The starting design is a 67-residue minibinder, three strands followed by a helix, set against a transposase zinc-ribbon domain-containing protein from Cryptobacteroides. Every structure and binding effect described here is computed, and none has been measured.

The target sequence is: MKVNGTLSVEDHGAFPVYQDSRSAAGRCLECGDEIVYGRLDKKFCCKECKNRWHNRQARNSRIFRMKVMNSLEKNYRILSGLIRDGVTDMDVSTLSQMGFNFTNVTACRKVRKHTEMWCFDIRFILTESSVKSISRVLPVVLR

The starting binder sequence is: REYSFRIIEAETGEFPDGGKYLSLIAEVRNEKGEVSFFPQIAVPASEDPEDSLLLLLEFIKFFLRRQ

In silico complex, binder last:
């Protein structure tokens, strides 16, 4: 399965601190060594440090995304089980004890004093202390 | 199978516990160019702004497998 897309990534590269070259005096972001030569905005002392830093950032990003996806799958299994057991309402504390993570959902809409949340095809309403109306919905999500 | 997508909306929000998220809405089209669905993804804020875009891709793939 392939997914292709047009990604618009804004490159807001950090505004240069060029107006005060002394305050921008460079230390390598990776090793911490002073950058003796190069432009004011140079961030790495050498190519190896630049590559190491970028590789570490990419690995950390992949780990973060994996944790989010694993949490979404766990949340989905929990909600699916509740629906199978005929449970439509539950305390937030009980769901949390089961390992549910309320920051990992696929959609979220705030409505006055409560929040409508979605984990794929399962919708629920989050209030201050309880989760209500846990149910499956049609898989089509329209604007 | 091959799908295409386009980001059509992006906005920031807060979870009930105060954690911040980026909300993205994508338009997903099938091979024939027909609109299949509009996933809305609430992605926790991250130090790396590319995380939101890459998570959107993962969510789209997960939605497609779950259909």
């Amino acid at each position: 399965m392939k997914v292709n897309g047009t990604l618009s990534v804004e490159d807001h590269g950090a505004f240069p601190v060029y107006q005060d070259s002394r305050s921008a005096a460079g230390r390598c972001l990776e090793c911490g060594d002073e950058i003796v030569y190069g432009r004011l905005d140079k961030k790495f002392c050498c190519k190896e440090c630049k590559n190491r830093w970028h590789n570490r950032q990419a690995r950390n990003s992949r780990i973060f995304r994996m944790k989010v996806m694993n949490s979404l799958e766990k949340n989905y299994r929990i909600l699916s089980g509740l629906i199978r057991d005929g449970v439509t309402d539950m305390d937030v504390s009980t769901l949390s004890q089961m390992g549910f993570n309320f920051t990992n959902v696929t959609a979220c809409r705030k409505v006055r004093k409560h929040t409508e949340m979605w984990c794929f095809d399962i919708r629920f309403i989050l209030t201050e202390s309880s989760v209500k109306s846990i149910s499956r919905v049609l898989p089509v999500v329209l604007r | 199978r091959e799908y295409s997508f386009r980001i059509i909306e992006a906005e920031t929000g807060e979870f009930p516990d105060g954690g911040k998220y980026l909300s993205l809405i994508a338009e997903v089209r099938n091979e024939k160019g027909e609109v299949s669905f509009f996933p809305q993804i609430a992605v926790p804020a991250s130090e790396d702004p590319e995380d939101s875009l890459l998570l959107l891709l993962e969510f789209i793939k997960f939605f497609l497998r779950r259909q």

The binder's helix lies along a helix of the target. Binder Asp51 forms a hydrogen bond with target Ser61 and a salt bridge with Arg65, while Leu54, Leu55, Glu58, Phe62 and Arg66 cover the target from Arg65 to Tyr76. The binder's strands and loops reach target Cys108, Met117 and the terminal Arg143. Each new design is made from, and compared with, the best so far, called the template.

What does Gln40→Tyr/Ala42→Tyr do in the binder's third strand? It is predicted to destabilize the complex. The original residues only graze target Val105 through Cys108, and the new design cannot be placed reliably. Two aromatic rings may crowd this surface, though either could be responsible.

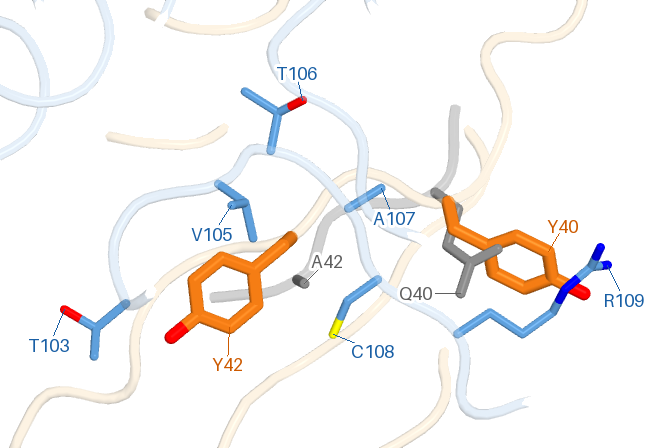
Gln40→Tyr/Ala42→Tyr near target Val105 through Arg109, with old side chains in gray, new ones in orange and target residues in blue. The close-ups each come from a single predicted structure, whose polar contacts are dashed; the text follows the consensus of the predictions, so the two can differ.

How does Phe5→Leu/Asp51→His fare? Predicted affinity decreases. In the template, Phe5 rests on target Leu7, and Asp51 engages Ser61, Phe64 and Arg65. Histidine lacks the negative charge that pairs with arginine, a plausible cost, but there is no dependable model of the new complex to check.

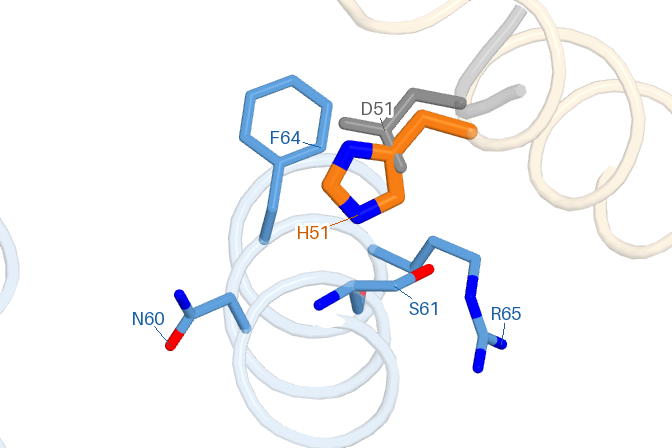
Asp51→His beside target Ser61, Phe64 and Arg65.

What about Tyr3→Phe/Phe37→Ala, in the first strand and a loop? The calculation disfavors it and finds no clear binding arrangement. Neither original residue touches the target consistently, so the contacts do not explain the result.

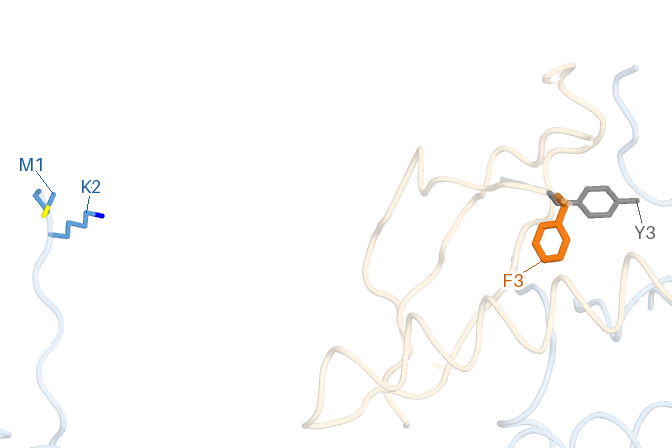
Tyr3→Phe near target Met1 and Lys2.

Is the helix better with Leu54→Lys/Glu58→Asp? This pair is expected to hurt, and the binder's position becomes uncertain. Leu54 lies against target Arg65, and Glu58 against Met69. Lysine would bring like charges together, while the shorter aspartate may fall short of the methionine.

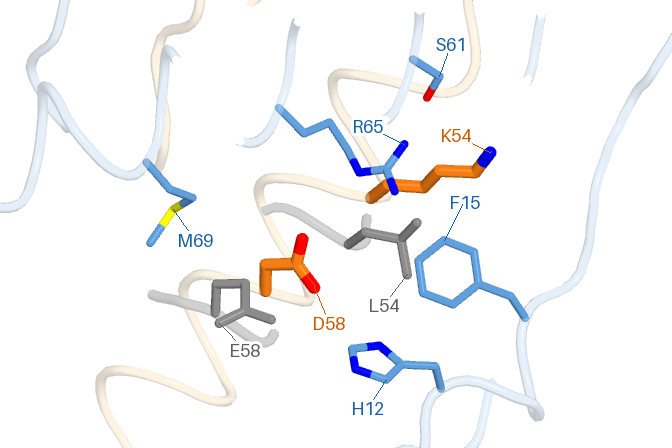
Leu54→Lys/Glu58→Asp with target Arg65 and Met69.

What happens with Pro39→Trp alone? Predicted affinity falls, with no trustworthy placement of the binder. Pro39 has no lasting target contact to lose. Proline restricts the backbone, however, so the cost may come from a changed loop shape or from tryptophan's bulk.

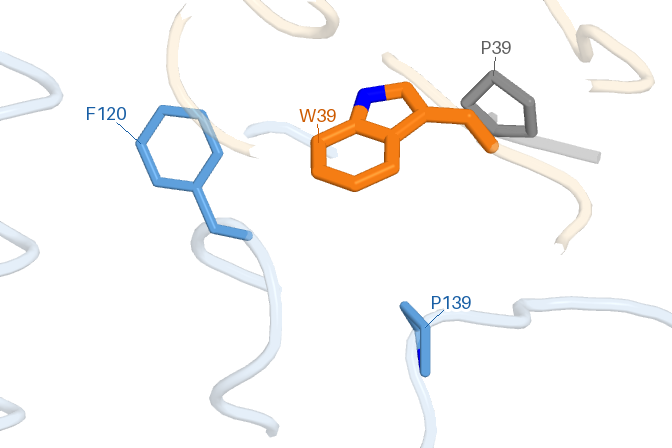
Pro39→Trp near target Phe120 and Pro139.

Where does Phe5→Ile/Asp51→Asn leave the design? It is disfavored by the calculation, which again fails to settle on an arrangement. Asparagine has roughly aspartate's shape and could still hydrogen-bond to target Ser61, but it cannot form the salt bridge with Arg65. Both Asp51 replacements thus point to charge, although both also remove the Phe5 ring from target Leu7.

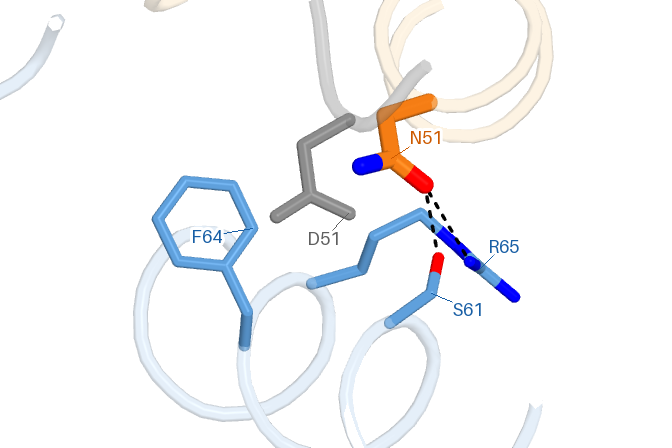
Asp51→Asn beside target Ser61, Phe64 and Arg65.

What follows from Leu55→Ala/Arg66→Glu in the helix? The pair is predicted to destabilize the complex, and no credible fit emerges. Leu55 covers target Arg65 and Val68, and Arg66 leans on Tyr76. Alanine would leave a gap, and glutamate reverses the charge beside an aromatic ring; either could matter.

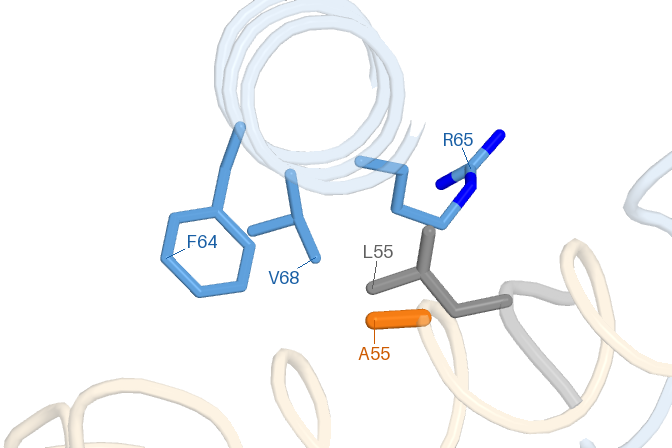
Leu55→Ala opposite target Phe64, Arg65 and Val68.

How is Ala42→Lys/Leu54→Ile received? It is expected to hurt, leaving the binding mode unresolved. A long, charged chain replaces a methyl group that brushes target Val105, Thr106 and Cys108. Isoleucine, branched close to the backbone, may also suit the helix and its contact with target Arg65 less well than leucine.

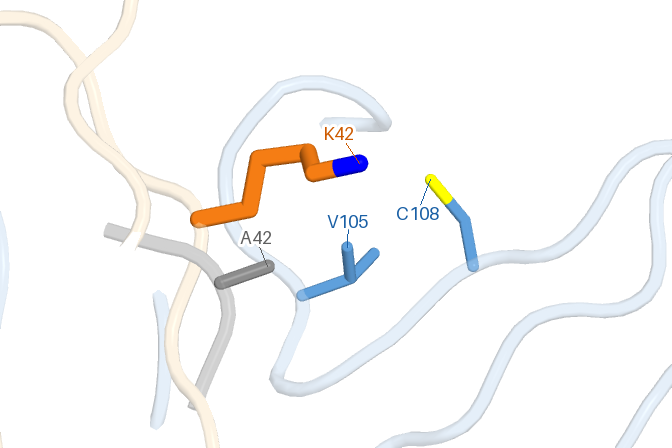
Ala42→Lys near target Val105 and Cys108.

What comes of Leu53→Phe/Leu55→Phe? Predicted affinity decreases, and the model of the complex is unreliable. Leu53 has no regular partner on the target, whereas Leu55 sits against Arg65 and Val68. Position 55 may need leucine's particular size, but neither its alanine nor its phenylalanine replacement appears alone.

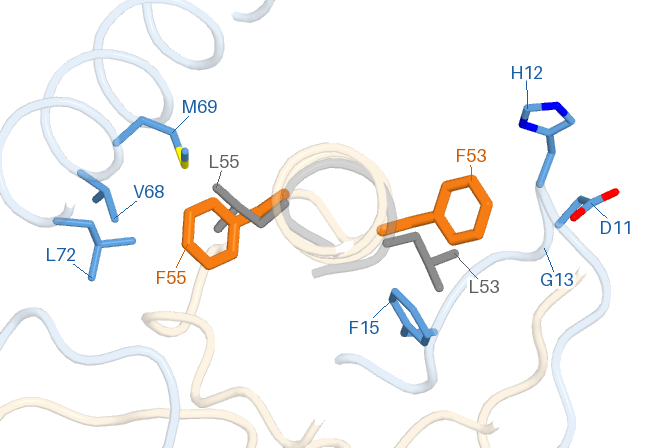
Leu53→Phe/Leu55→Phe with target Phe15, Val68, Met69 and Leu72.

What does Phe38→Glu/Phe62→Trp do, in a loop and the helix? It is predicted to stabilize the complex, and it becomes the template. Phe38 lay against target Leu142 and Arg143; Glu38 instead forms a salt bridge with Arg143. Trp62 keeps the old contact with target Phe120 and trades Glu73 for Tyr76, setting its broad ring among aromatic partners.

The binder also shifts. Its Ile41 meets target Thr106, Pro49 meets Tyr18 and Leu55 reaches Met69, while Arg66 leaves Tyr76. Both mutations make chemical sense, and the credit cannot be divided between them.

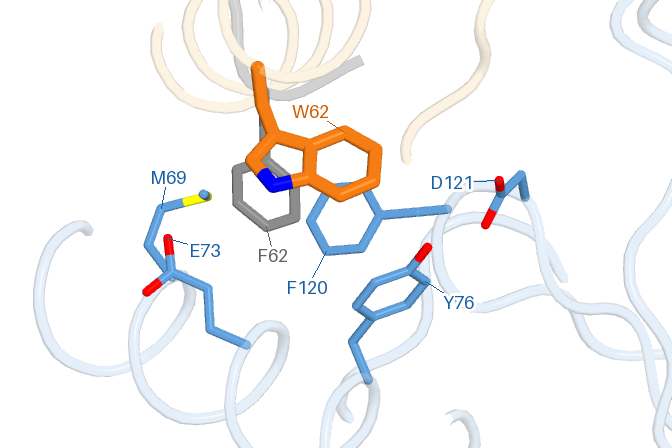
Phe62→Trp among target Glu73, Tyr76, Phe120 and Asp121.

How does this template respond to Pro49→Glu, early in the helix? The mutation is disfavored by the calculation. Proline rests on the ring of target Tyr18, whereas glutamate finds no stable partner. The binder moves, bringing Phe59 onto target Met69 and Leu72 and Phe63 onto Phe120, but taking Ile41 off Thr106. Those gains evidently do not compensate, perhaps because proline also helps shape the start of the helix.

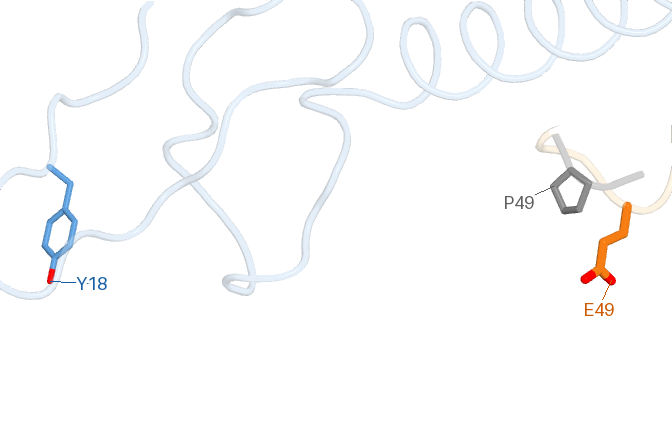
Pro49→Glu beside target Tyr18.

And the combination Ala42→Thr/Pro49→Glu? Predicted affinity drops sharply, and the binder has no well-defined position. In the template, Pro49 touches target Tyr18 and Ala42 makes a backbone hydrogen bond with Thr106. Since Pro49→Glu alone costs less, threonine probably adds to the damage, perhaps by crowding that close backbone approach.

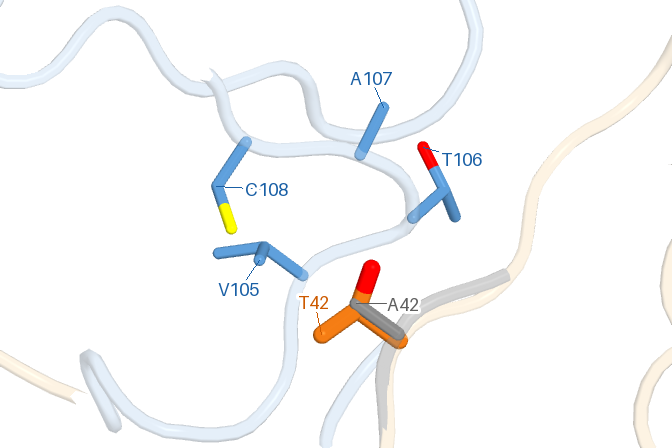
Ala42→Thr against target Val105 through Cys108.

What is the effect of Arg65→Lys near the binder's end? Predicted affinity is essentially unchanged, and the template stays. The arginine only skims target Met1, while the lysine lies against Val9. As the binder shifts, its Glu2 meets target Thr6, and Tyr3 gains a backbone hydrogen bond with Leu7 and contact with Val9, but Pro49 leaves Tyr18. The exchanges seem to balance out.

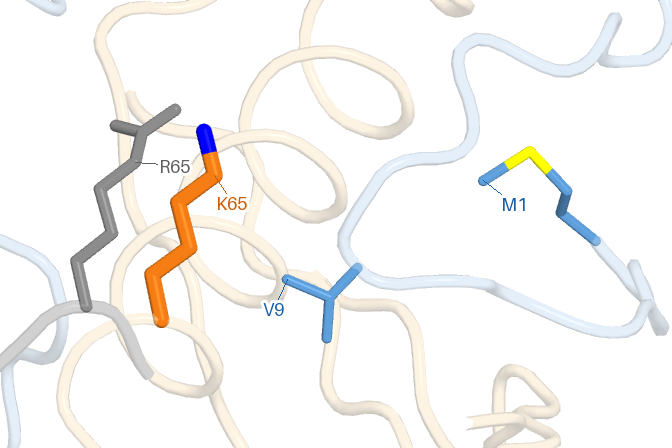
Binder Arg65→Lys with target Met1 and Val9.

How do the neighboring mutations Leu54→Met/Leu55→Ile perform? They are predicted to destabilize the complex severely, with no convincing arrangement left. Both leucines contact target Arg65, and Leu55 also covers Val68 and Met69. The replacements are still hydrophobic, which suggests that shape matters in at least one of these positions.

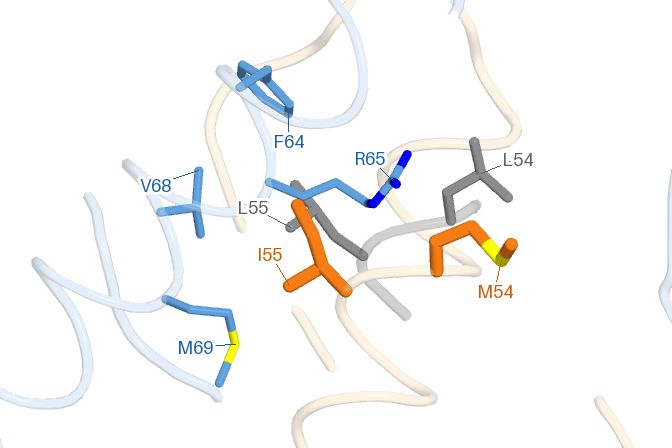
Leu54→Met/Leu55→Ile facing target Arg65, Val68 and Met69.

What about Phe5→Gln/Asp48→Ser, in the first strand and a loop? The calculation has no real preference, so the template is kept. Gln5 loses the contact Phe5 makes with target Gly5, and Ser48 grazes Ser61 where Asp48 also brushed Tyr18. In the shifted complex, binder Val43 gains target Phe64 and Ile41 loses Thr106. The Phe5 ring appears dispensable here, hinting that Asp51 mattered more in the earlier pairs, though those used a different template.

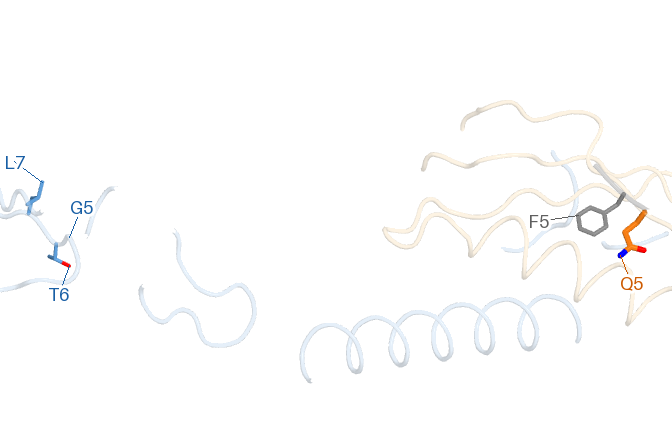
Phe5→Gln near target Gly5, Thr6 and Leu7.

What does Gln40→Leu do by itself in the third strand? Predicted affinity increases greatly, and this design becomes the template. Glutamine lay against target Ala107. Leucine keeps that contact, adds Arg109, Trp118 and Val141, and forms a backbone hydrogen bond with Pro139. A nonpolar side chain plausibly suits this largely hydrophobic pocket better than an amide does.

The binder resettles, with its Phe15 reaching target Val105, Ile25 reaching Val141 and Ala42 meeting Ala107. Binder Pro16 leaves target Thr115, Ile41 leaves Thr106, and Asp51 no longer lies closely against Arg65, although their salt bridge survives.

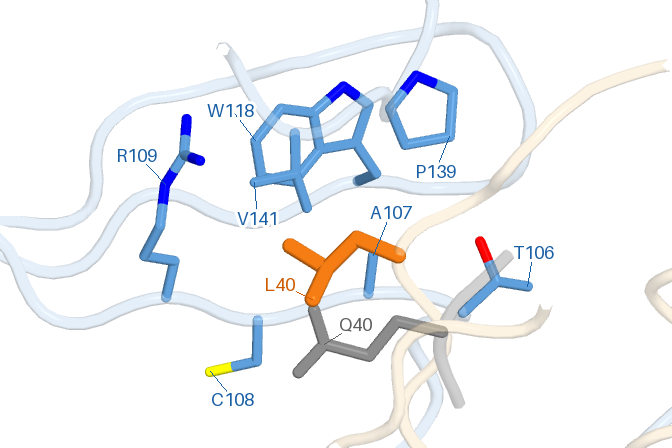
Gln40→Leu among target Ala107, Arg109, Trp118, Pro139 and Val141.

How does Leu40→Val/Ala42→Leu compare? It is strongly disfavored by the calculation, and no reliable complex results. Valine may be too short for the pocket at target Trp118 and Val141, while leucine may be too large where Ala42 meets Thr106 and Ala107. Every design that enlarges Ala42 scores below its template, though always with a second mutation present.

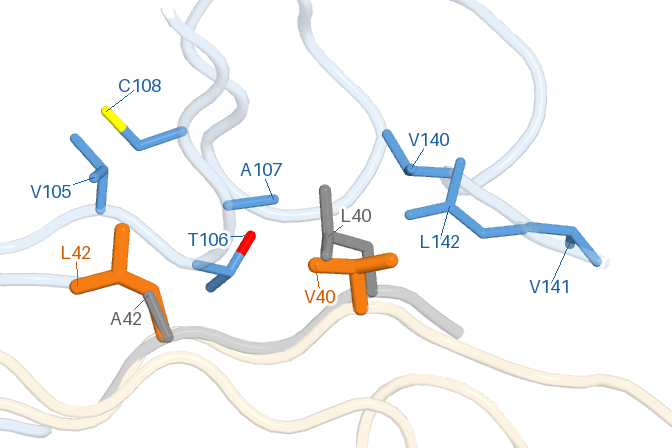
Leu40→Val/Ala42→Leu with target Thr106, Ala107, Cys108 and Val141.

What does Phe63→Tyr change in the helix? It is expected neither to help nor to hurt appreciably, and it is not carried forward. Both rings contact target Phe120, Leu138 and Pro139. The hydroxyl adds a hydrogen bond to the backbone of Phe120, and binder Leu40 gains contact with Pro139. The new bond may only repay the cost of taking the hydroxyl out of water.

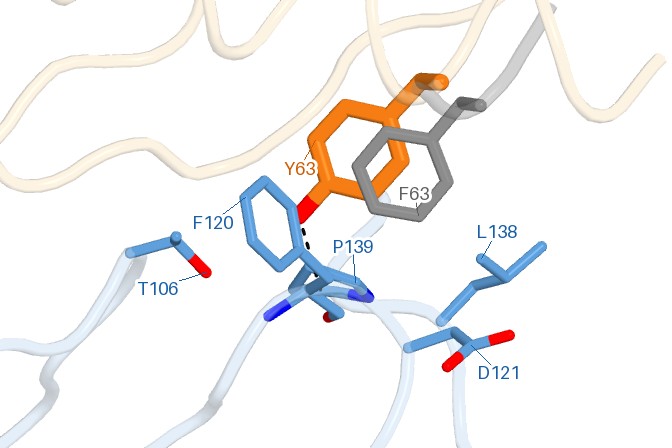
Phe63→Tyr beside target Phe120, Leu138 and Pro139.

What happens with Leu57→Met/Leu64→Lys in the same helix? The pair is expected to hurt badly, leaving the binder without a dependable position. Leu57 rests on target Val3, and Leu64 on Met1. A charged lysine seems a poor partner for that nonpolar end of the target, although the more flexible Met57 may contribute too.

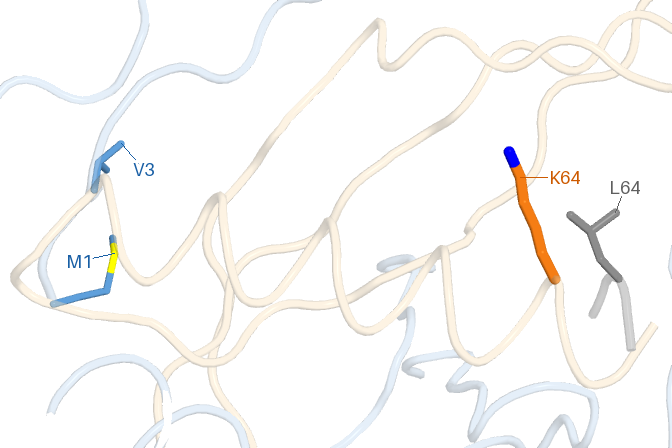
Leu64→Lys near target Met1 and Val3.

The best design overall carries Phe38→Glu/Gln40→Leu/Phe62→Trp. Its predicted affinity is far above the starting design's, and its interface is modelled with confidence.

Its sequence is: REYSFRIIEAETGEFPDGGKYLSLIAEVRNEKGEVSFEPLIAVPASEDPEDSLLLLLEFIKWFLRRQ

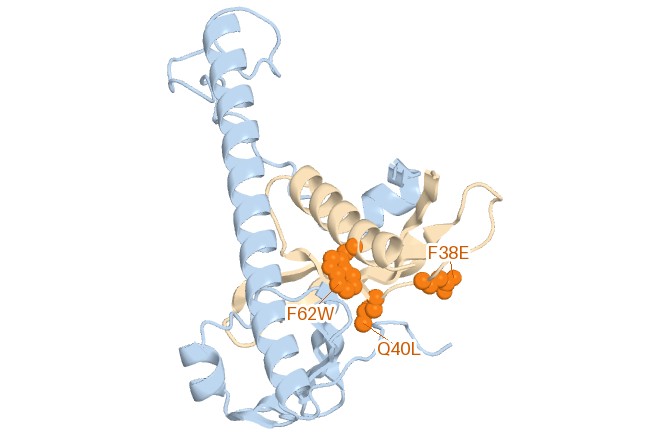
The final complex, with the target in pale blue, the binder in pale orange and the side chains that differ from the start as orange spheres.

The predictions most clearly favor leucine at binder position 40, filling the pocket of target Ala107, Arg109, Trp118 and Val141. Beside it, a small Ala42 appears to suit the backbone pairing with target Thr106. They also favor, as a pair, an acidic residue at 38 for target Arg143 and tryptophan at 62 for Tyr76 and Phe120. Position 63 accepts phenylalanine or tyrosine.

Along the helix, the favored design keeps Asp51 for target Ser61 and Arg65, and Leu54 and Leu55 for the surface spanning Arg65, Val68 and Met69. Leu57 and Leu64 cover target Val3 and Met1, while the binder's first strand pairs with the backbone of Lys2 and Asn4.

The calculations argue against Pro39→Trp and Pro49→Glu individually. From paired mutations, and so less certainly, they also argue against enlarging Ala42, putting tyrosine or valine at 40, removing the charge of Asp51, or replacing the helix's contacting leucines, even with other hydrophobic residues.